The target is an anti-sigma-factor antagonist from Actinosynnema.

Target sequence: MWGDRTLSTSTVRVDESVVVLRVRGGVDVATAPVLREALEAARADVVVVDLTGVDFFTSWGIEPLVQSHDRLLDRAGALHLVVTRQIRRVLSSVGLHHVLQMHGSAEAALAAVAEADEWG

Starting nanobody, numbered sequentially along its chain: QVQLQESGGGLVQPGGSLRLSCAASGFTFSKYPMYWVRQAPEKGLEWVSTILPSGRYKYYKDSVKGRFTVSRDNAKNTLYLQMNSLKPEDAAQYYCATNLDVGTDLEHYRGQGTQVTVSS

Co-folded model of the target and the binder:
């Protein structure tokens, strides 16, 4: 349980502009740096972070996600999150549902990305 | 024991300024996001602003952007909200809040609040 505080990530490139970063495991003080590094390494205009494989998410995961959001926005890109109910609750408890683009499934996130791309 | 204590509320005229403070104790203040919420009579709690542990990432409700500035002093365990150009709709009880990680759960903490009154 807590002794398995590991985090693994994998990246799937959807096209030249879009990657999906899949995250599995737990996010806490020990693993937040792994999440941050994976987000920094995901080089694309649009990054979809699939957090559905995360079995616990603490407040330590918030700043890495926000850093990625701000960095992508500065470059006219976007960050999209696929969240569980629990992760949505963590982010919403500090008002970040007003800031971060959250989706209930990868399909919903990718549909939102495709829709935005049609106009630009 | 976690304690959050707001101060600095009062009565101001429209266009006036107030600076709220929140003294925090009983937890490692510098490791957690802090946020301000407010409640006007017969209304629910309304998120106002969030500041992340480093103090570099700050977010605001749209209606207060440009008028309010959140800050923190991690050496003094104190959260601040500078409120300028106050409007009647800003009148509310203001609370500072945080969510602490307890194992895999979040425990919500909120102070007693400080009243902001804007006379017309």
């Amino acid at each position: 349980m807590w002794g398995d505080r590991t985090l693994s990530t994998s990246t799937v490139r959807v096209d030249e502009s879009v990657v999906v970063l899949r995250v599995r495991g737990g996010v806490d003080v020990a693993t937040a740096p792994v999440l941050r590094e994976a987000l920094e390494a995901a080089r694309a205009d649009v990054v979809v972070v699939d957090l559905t494989g995360v079995d616990f998410f603490t407040s330590w995961g918030i700043e890495p996600l926000v850093q990625s959001h701000d960095r992508l926005l500065d470059r006219a890109g976007a960050l999209h999150l696929v969240v569980t109910r629990q992760i949505r609750r963590v982010l919403s408890s500090v008002g970040l549902h007003h800031v971060l683009q959250m989706h209930g499934s990868a399909e919903a996130a990718l549909a939102a990305v495709a829709e935005a791309d049609e106009w630009g | 024991q976690v304690q959050l204590q707001e101060s600095g509320g009062g009565l101001v005229q429209p266009g006036g300024s107030l600076r709220l403070s929140c003294a925090a104790s009983g937890f490692t203040f510098s490791k957690y996001p802090m946020y301000w919420v407010r409640q006007a009579p017969e209304k629910g709690l309304e998120w106002v602003s969030t500041i992340l542990p480093s103090g570099r990432y700050k977010y605001y409700k749209d209606s207060v952007k440009g008028r309010f500035t959140v800050s923190r002093d991690n050496a003094k365990n104190t959260l601040y909200l500078q409120m300028n150009s106050l409007k009647p709709e800003d009148a509310a009880q203001y609370y500072c809040a945080t969510n602490l990680d307890v194992g895999t759960d979040l425990e919500h903490y909120r102070g007693q609040g400080t009243q902001v009154t804007v006379s017309s």

Every structure and outcome described here reflects how a prediction model sees the interface, and none comes from a laboratory measurement.

## Step 1: position 31 in CDR1

The starting nanobody is the first template, the design to which a replacement is added and against which it is compared. It receives asparagine in place of Lys31, which rests against the target's Trp60. The variant ranks about the same, and the template keeps lysine. Asn31 also lies against Trp60, suggesting that this contact needs neither a long side chain nor a positive charge.

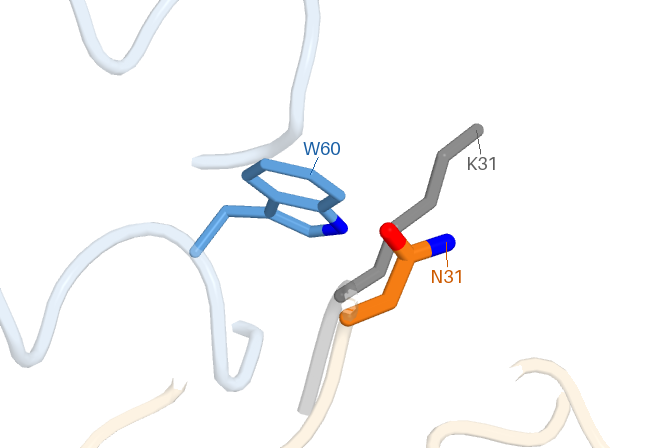
Asparagine in place of Lys31 beside target Trp60, with the old side chain in gray, the new one in orange and target residues in blue. Throughout, dashed lines are the polar contacts of just the one model drawn; the text follows the consensus of the predictions, so the two can differ.

## Step 2: position 106 in CDR3

Valine goes in place of Leu106, which makes a nonpolar contact with Val90 on a target helix. The result is a poorer predicted binder and is set aside. The model cannot place this variant on the target with confidence, so its contacts are unknown. Valine is one carbon smaller than leucine and may fill the space less well.

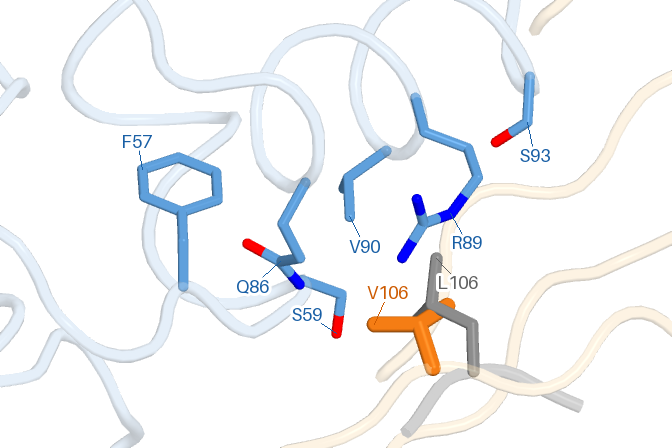
Valine in place of Leu106, near target Arg89, Val90 and Ser93.

## Step 3: position 99 in CDR3

The binder's Asn99 forms a hydrogen bond with target Ser93. Aspartate in place of Asn99 is disfavored by the calculation, so asparagine stays. No reliable arrangement of the complex emerges. Aspartate has nearly the same shape as asparagine, so the cost may lie in its added charge or its inability to donate a hydrogen bond.

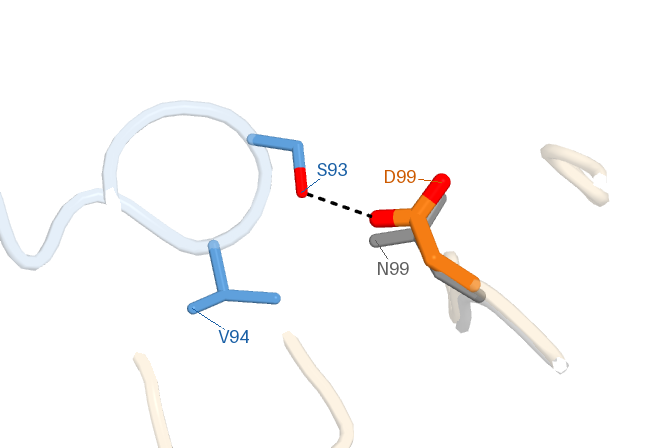
Aspartate in place of Asn99, with target Ser93 and Val94.

## Step 4: position 101 in CDR3

This step puts asparagine in place of Asp101, which sits against target Thr58 and Ser59 and hydrogen bonds to both the backbone and the side chain of that serine. The variant ranks worse and is dropped. Its position on the target is too uncertain for contacts to be read, although the similar shapes of the two side chains hint that the negative charge matters.

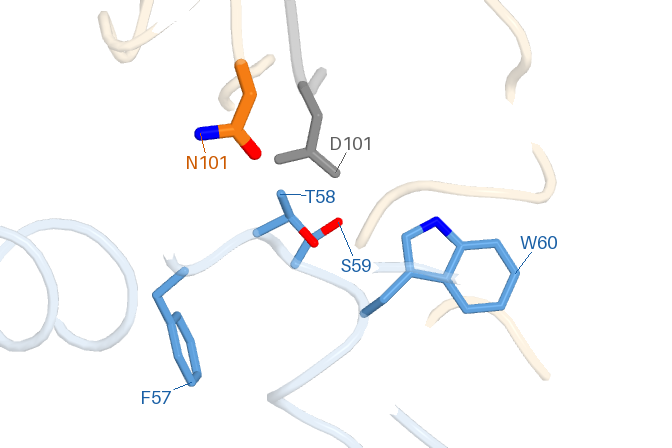
Asparagine in place of Asp101, near target Thr58, Ser59 and Trp60.

## Step 5: position 52 in CDR2

The binder's Leu52 lies on a helical patch formed by target Ile62, Glu63 and Val66. With methionine in place of Leu52, the nanobody is a far better predicted binder and becomes the template.

Met52 touches the same residues, but its neighbors gain contacts. The backbone of binder Ser54 now hydrogen bonds to target Glu63, and binder Tyr59 settles against target Asp70. The flexible, unbranched methionine probably conforms to the helix more readily than leucine, letting the surrounding loop seat more closely.

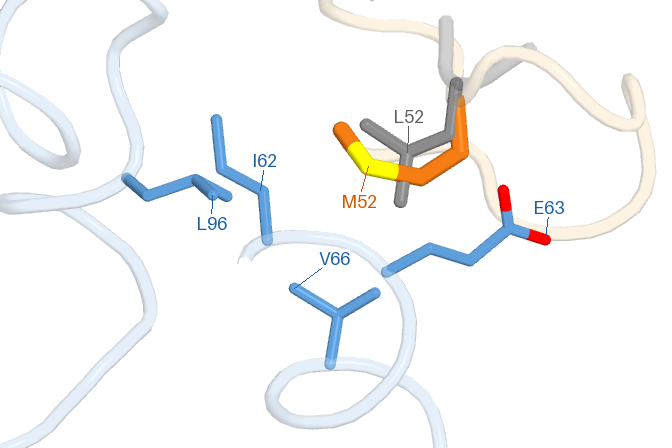
Methionine in place of Leu52, with target Ile62, Glu63, Val66 and Leu96.

## Step 6: position 54 in CDR2

The Met52 template receives aspartate in place of Ser54, whose hydroxyl and backbone both hydrogen bond to target Glu63. The replacement is predicted to destabilize the complex greatly and is not kept. These bonds disappear, Asp54 brings a negative charge close to Glu63, and binder Tyr57 loses its contact with that glutamate. Repulsion between the carboxylates likely compounds the loss of hydrogen bonding.

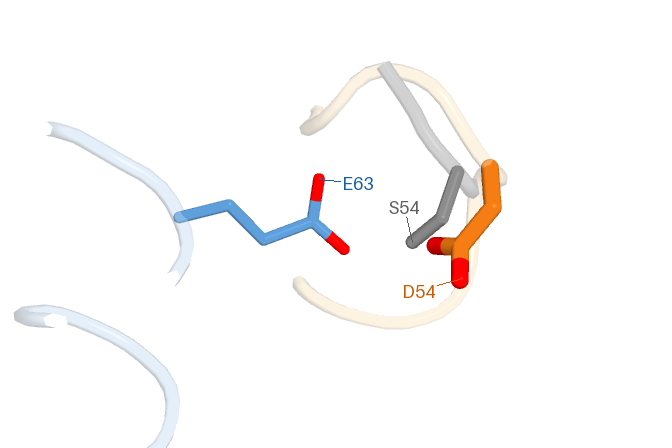
Aspartate in place of Ser54, beside target Glu63.

## Step 7: position 54 in CDR2

Tyrosine in place of Ser54 exchanges the small hydrogen bonding partner of target Glu63 for a large aromatic one. This variant ranks far worse, and serine remains. Tyr54 leans on Glu63 without forming the serine's hydrogen bonds, and binder Tyr57 again loses touch with the glutamate. Since tyrosine is neutral, charge cannot be the only constraint here, and the site appears to need a small hydrogen bond donor.

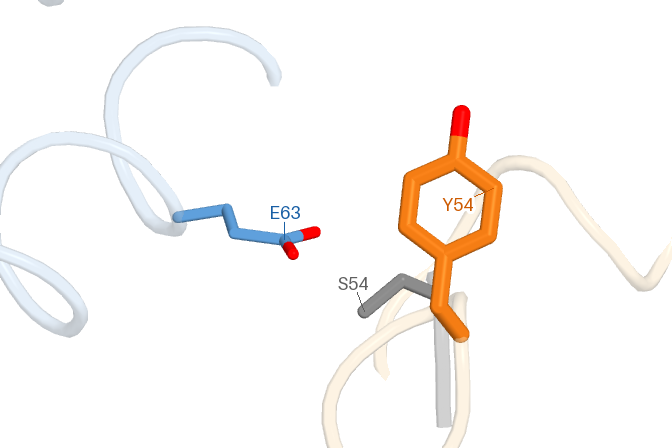
Tyrosine in place of Ser54, beside target Glu63.

## Step 8: position 57 in CDR2

The binder's Tyr57 stretches across target Glu63, Val66, Gln67 and Asp70, and hydrogen bonds to Gln67. Arginine in place of Tyr57 gives a poorer predicted binder, leaving the template unchanged.

Arg57 forms salt bridges with Glu63 and Asp70 and lies against Gln67 and Asp70. However, the Val66 contact and the bond to Gln67 are gone, and binder Ser54 no longer hydrogen bonds to Glu63. Complementary charge apparently does not repay the loss of the ring's packing and the disruption of the neighboring serine.

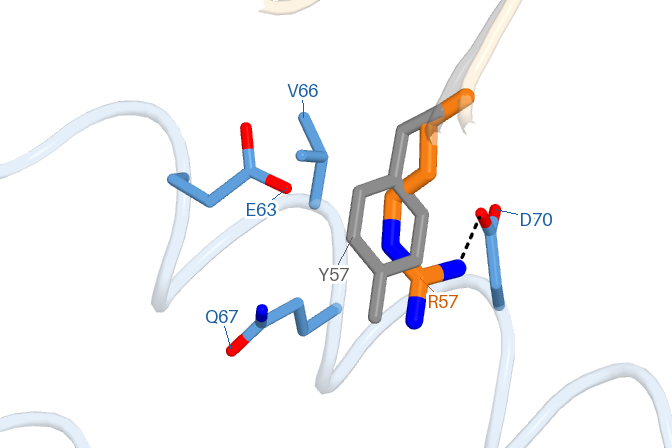
Arginine in place of Tyr57, with target Glu63, Val66, Gln67 and Asp70.

## Step 9: position 31 in CDR1

Asparagine in place of Lys31 is now tested on the Met52 template, where the lysine still touches target Trp60. The variant ranks better and is carried forward, so the template holds both Asn31 and Met52. Asn31 meets the same tryptophan, and the contacts do not explain the gain. The contrast with step 1 suggests that the value of a replacement can depend on the rest of the binder.

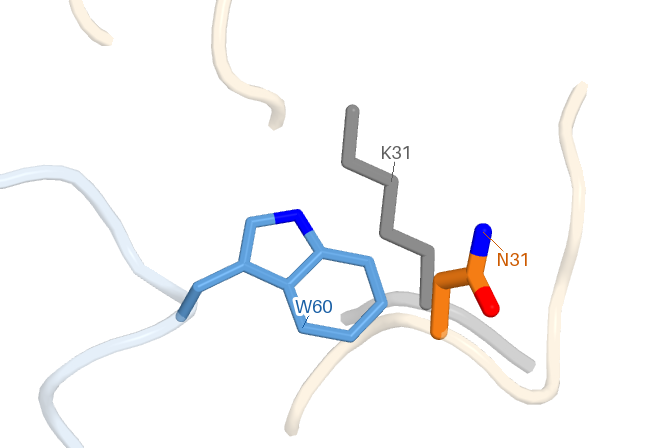
Asparagine in place of Lys31, next to target Trp60.

## Step 10: position 106 in CDR3

The updated template takes valine in place of Leu106, the residue resting on target Val90. The calculation disfavors it, and leucine is retained. Val106 touches Val90 and also target Thr58. Elsewhere, binder Trp47 gains a hydrogen bond to the backbone of target Val94, while binder Asn99 loses one to the backbone of target Ser93. The shorter side chain may force CDR3 to shift, at a cost that the new contacts do not cover.

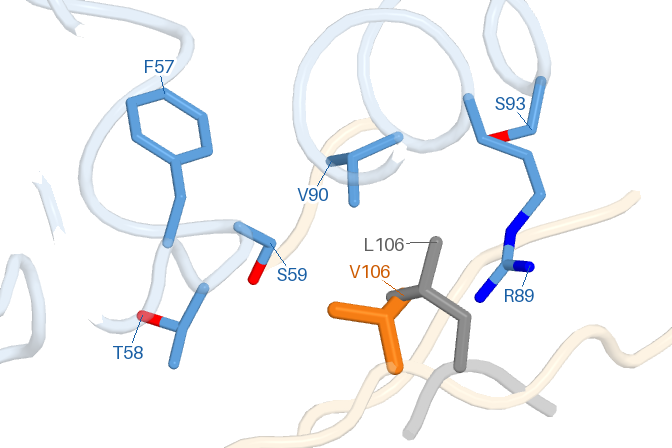
Valine in place of Leu106, near target Thr58, Val90 and Ser93.

## Step 11: position 101 in CDR3

Histidine goes in place of Asp101, which contacts target Thr58 and holds target Ser59 through its backbone and hydroxyl. The variant is a far poorer predicted binder and is discarded. His101 keeps only the contact with Thr58. Its bulkier, largely neutral ring probably cannot reproduce the way a compact carboxylate accepts hydrogen bonds from Ser59.

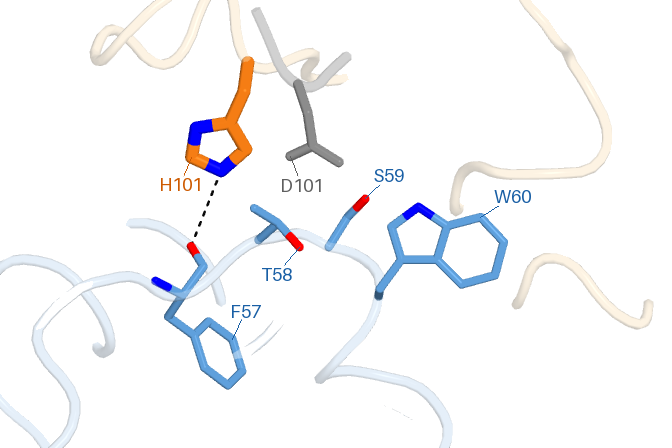
Histidine in place of Asp101, with target Thr58, Ser59 and Trp60.

## Step 12: position 54 in CDR2

With Asn31 now present, aspartate is again put in place of Ser54, which still bonds to target Glu63 through its side chain and backbone. The replacement is strongly disfavored by the calculation, and the template stands. As in step 6, like charges end up close together and binder Tyr57 loses its Glu63 contact. The change in CDR1 seems to do nothing to relieve this local conflict.

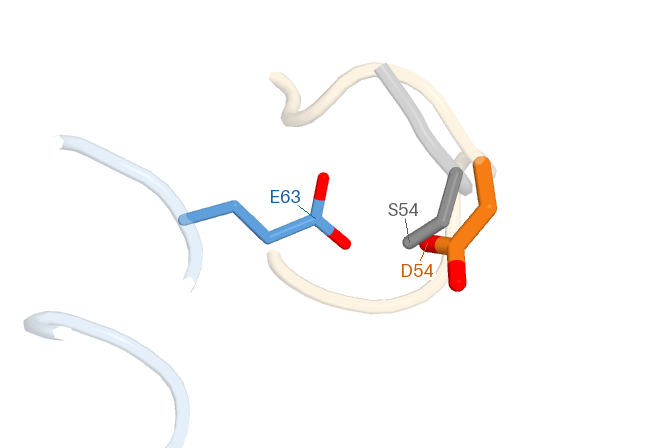
Aspartate in place of Ser54, shown with target Glu63.

## Step 13: position 50 in CDR2

The binder's Thr50 hydrogen bonds to the backbone of target Val94. Valine in place of Thr50 keeps the branched shape but exchanges the hydroxyl for a methyl group. This is predicted to stabilize the complex, and Val50 joins Asn31 and Met52 in the template.

Val50 makes a nonpolar contact with Val94, whose backbone now accepts a hydrogen bond from Trp47 of the binder's framework. Binder Tyr35 no longer presses against target Ser93. A plausible reading is that a hydrophobic neighbor suits Val94, and that the threonine hydroxyl is dispensable when Trp47 satisfies the backbone.

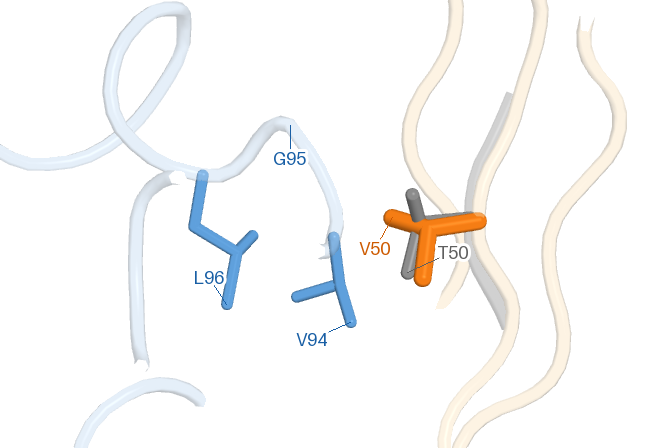
Valine in place of Thr50, with target Val94, Gly95 and Leu96.

## Step 14: position 101 in CDR3

The Val50 template receives asparagine in place of Asp101, which still touches target Thr58 and Ser59 and hydrogen bonds to the latter. The variant ranks worse, so aspartate stays. Asn101 preserves the hydrogen bonds and the Thr58 contact but fits less closely against Ser59. That serine lies at the start of a helix, where backbone amides often favor a negative charge, which may explain why a neutral substitute falls short.

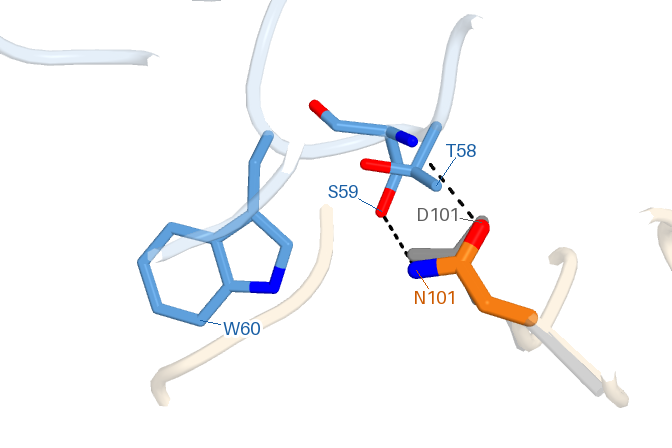
Asparagine in place of Asp101, beside target Thr58, Ser59 and Trp60.

## Step 15: position 54 in CDR2

Aspartate in place of Ser54 is tested on the Val50 template, where the serine keeps its hydrogen bonds to target Glu63. The outcome is a poorer predicted binder, though by less than in steps 6 and 12, and it is not adopted. Asp54 again sits near the like charge of Glu63, and binder Tyr57 loses contact with that residue. Repulsion and lost bonds remain the likely causes, but the contacts do not account for the smaller penalty.

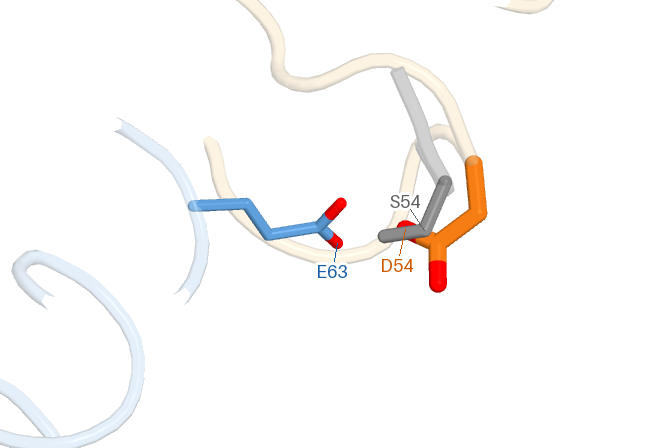
Aspartate in place of Ser54, next to target Glu63.

## Step 16: position 106 in CDR3

This step puts proline in place of Leu106, the binder's nonpolar partner for target Val90. The replacement is predicted to destabilize the complex, and leucine is kept. Pro106 only grazes target Val90 and Ser93. Nearby, the backbone of binder Thr104 gains a hydrogen bond to target Gln86, and binder Asp105 forms a salt bridge with target Arg89. Proline may reshape the loop, and these polar gains apparently fail to replace the leucine's packing.

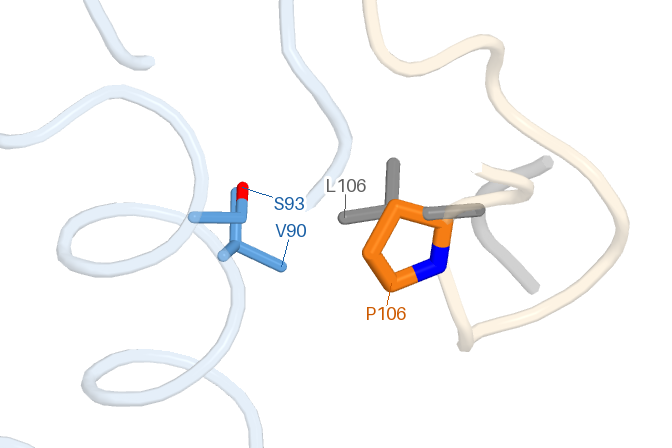
Proline in place of Leu106, with target Val90 and Ser93.

## The resulting design

The best design of the series is the template from step 13, with asparagine in place of Lys31, valine in place of Thr50 and methionine in place of Leu52. It is a far better predicted binder than the starting nanobody, and its interface is modelled with confidence.

Final sequence: QVQLQESGGGLVQPGGSLRLSCAASGFTFSNYPMYWVRQAPEKGLEWVSVIMPSGRYKYYKDSVKGRFTVSRDNAKNTLYLQMNSLKPEDAAQYYCATNLDVGTDLEHYRGQGTQVTVSS

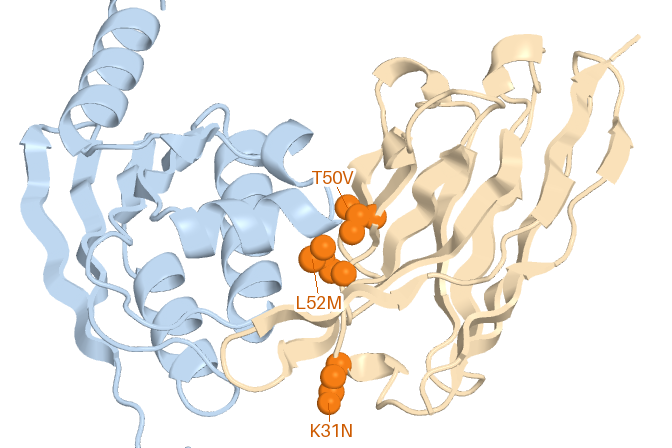
The whole final complex, with the target in pale blue, the binder in pale orange and side chains that differ from the start as orange spheres.

## What the target wants from a binder

Along the target helix from Ile62 to Asp70, the predictions favor a closely fitting CDR2. It has a flexible, nonpolar methionine at position 52, a small serine at 54 to hydrogen bond with target Glu63, and an aromatic tyrosine at 57 lying across the helix. Binder Tyr59, which is never varied, extends this surface.

Around target Val90 to Val94, they favor hydrophobic side chains at binder positions 50 (valine) and 106 (leucine), with a neutral asparagine at 99 for target Ser93. Binder position 101 does best with aspartate bonded to target Ser59. Asparagine at 31, against target Trp60, is preferred to lysine once Met52 is present.

The calculation disfavors an acidic or bulky residue at binder position 54, arginine at 57, aspartate at 99, loss of the carboxylate at 101, and shorter side chains at 106. In these predictions, new salt bridges do not compensate for giving up established packing and hydrogen bonds.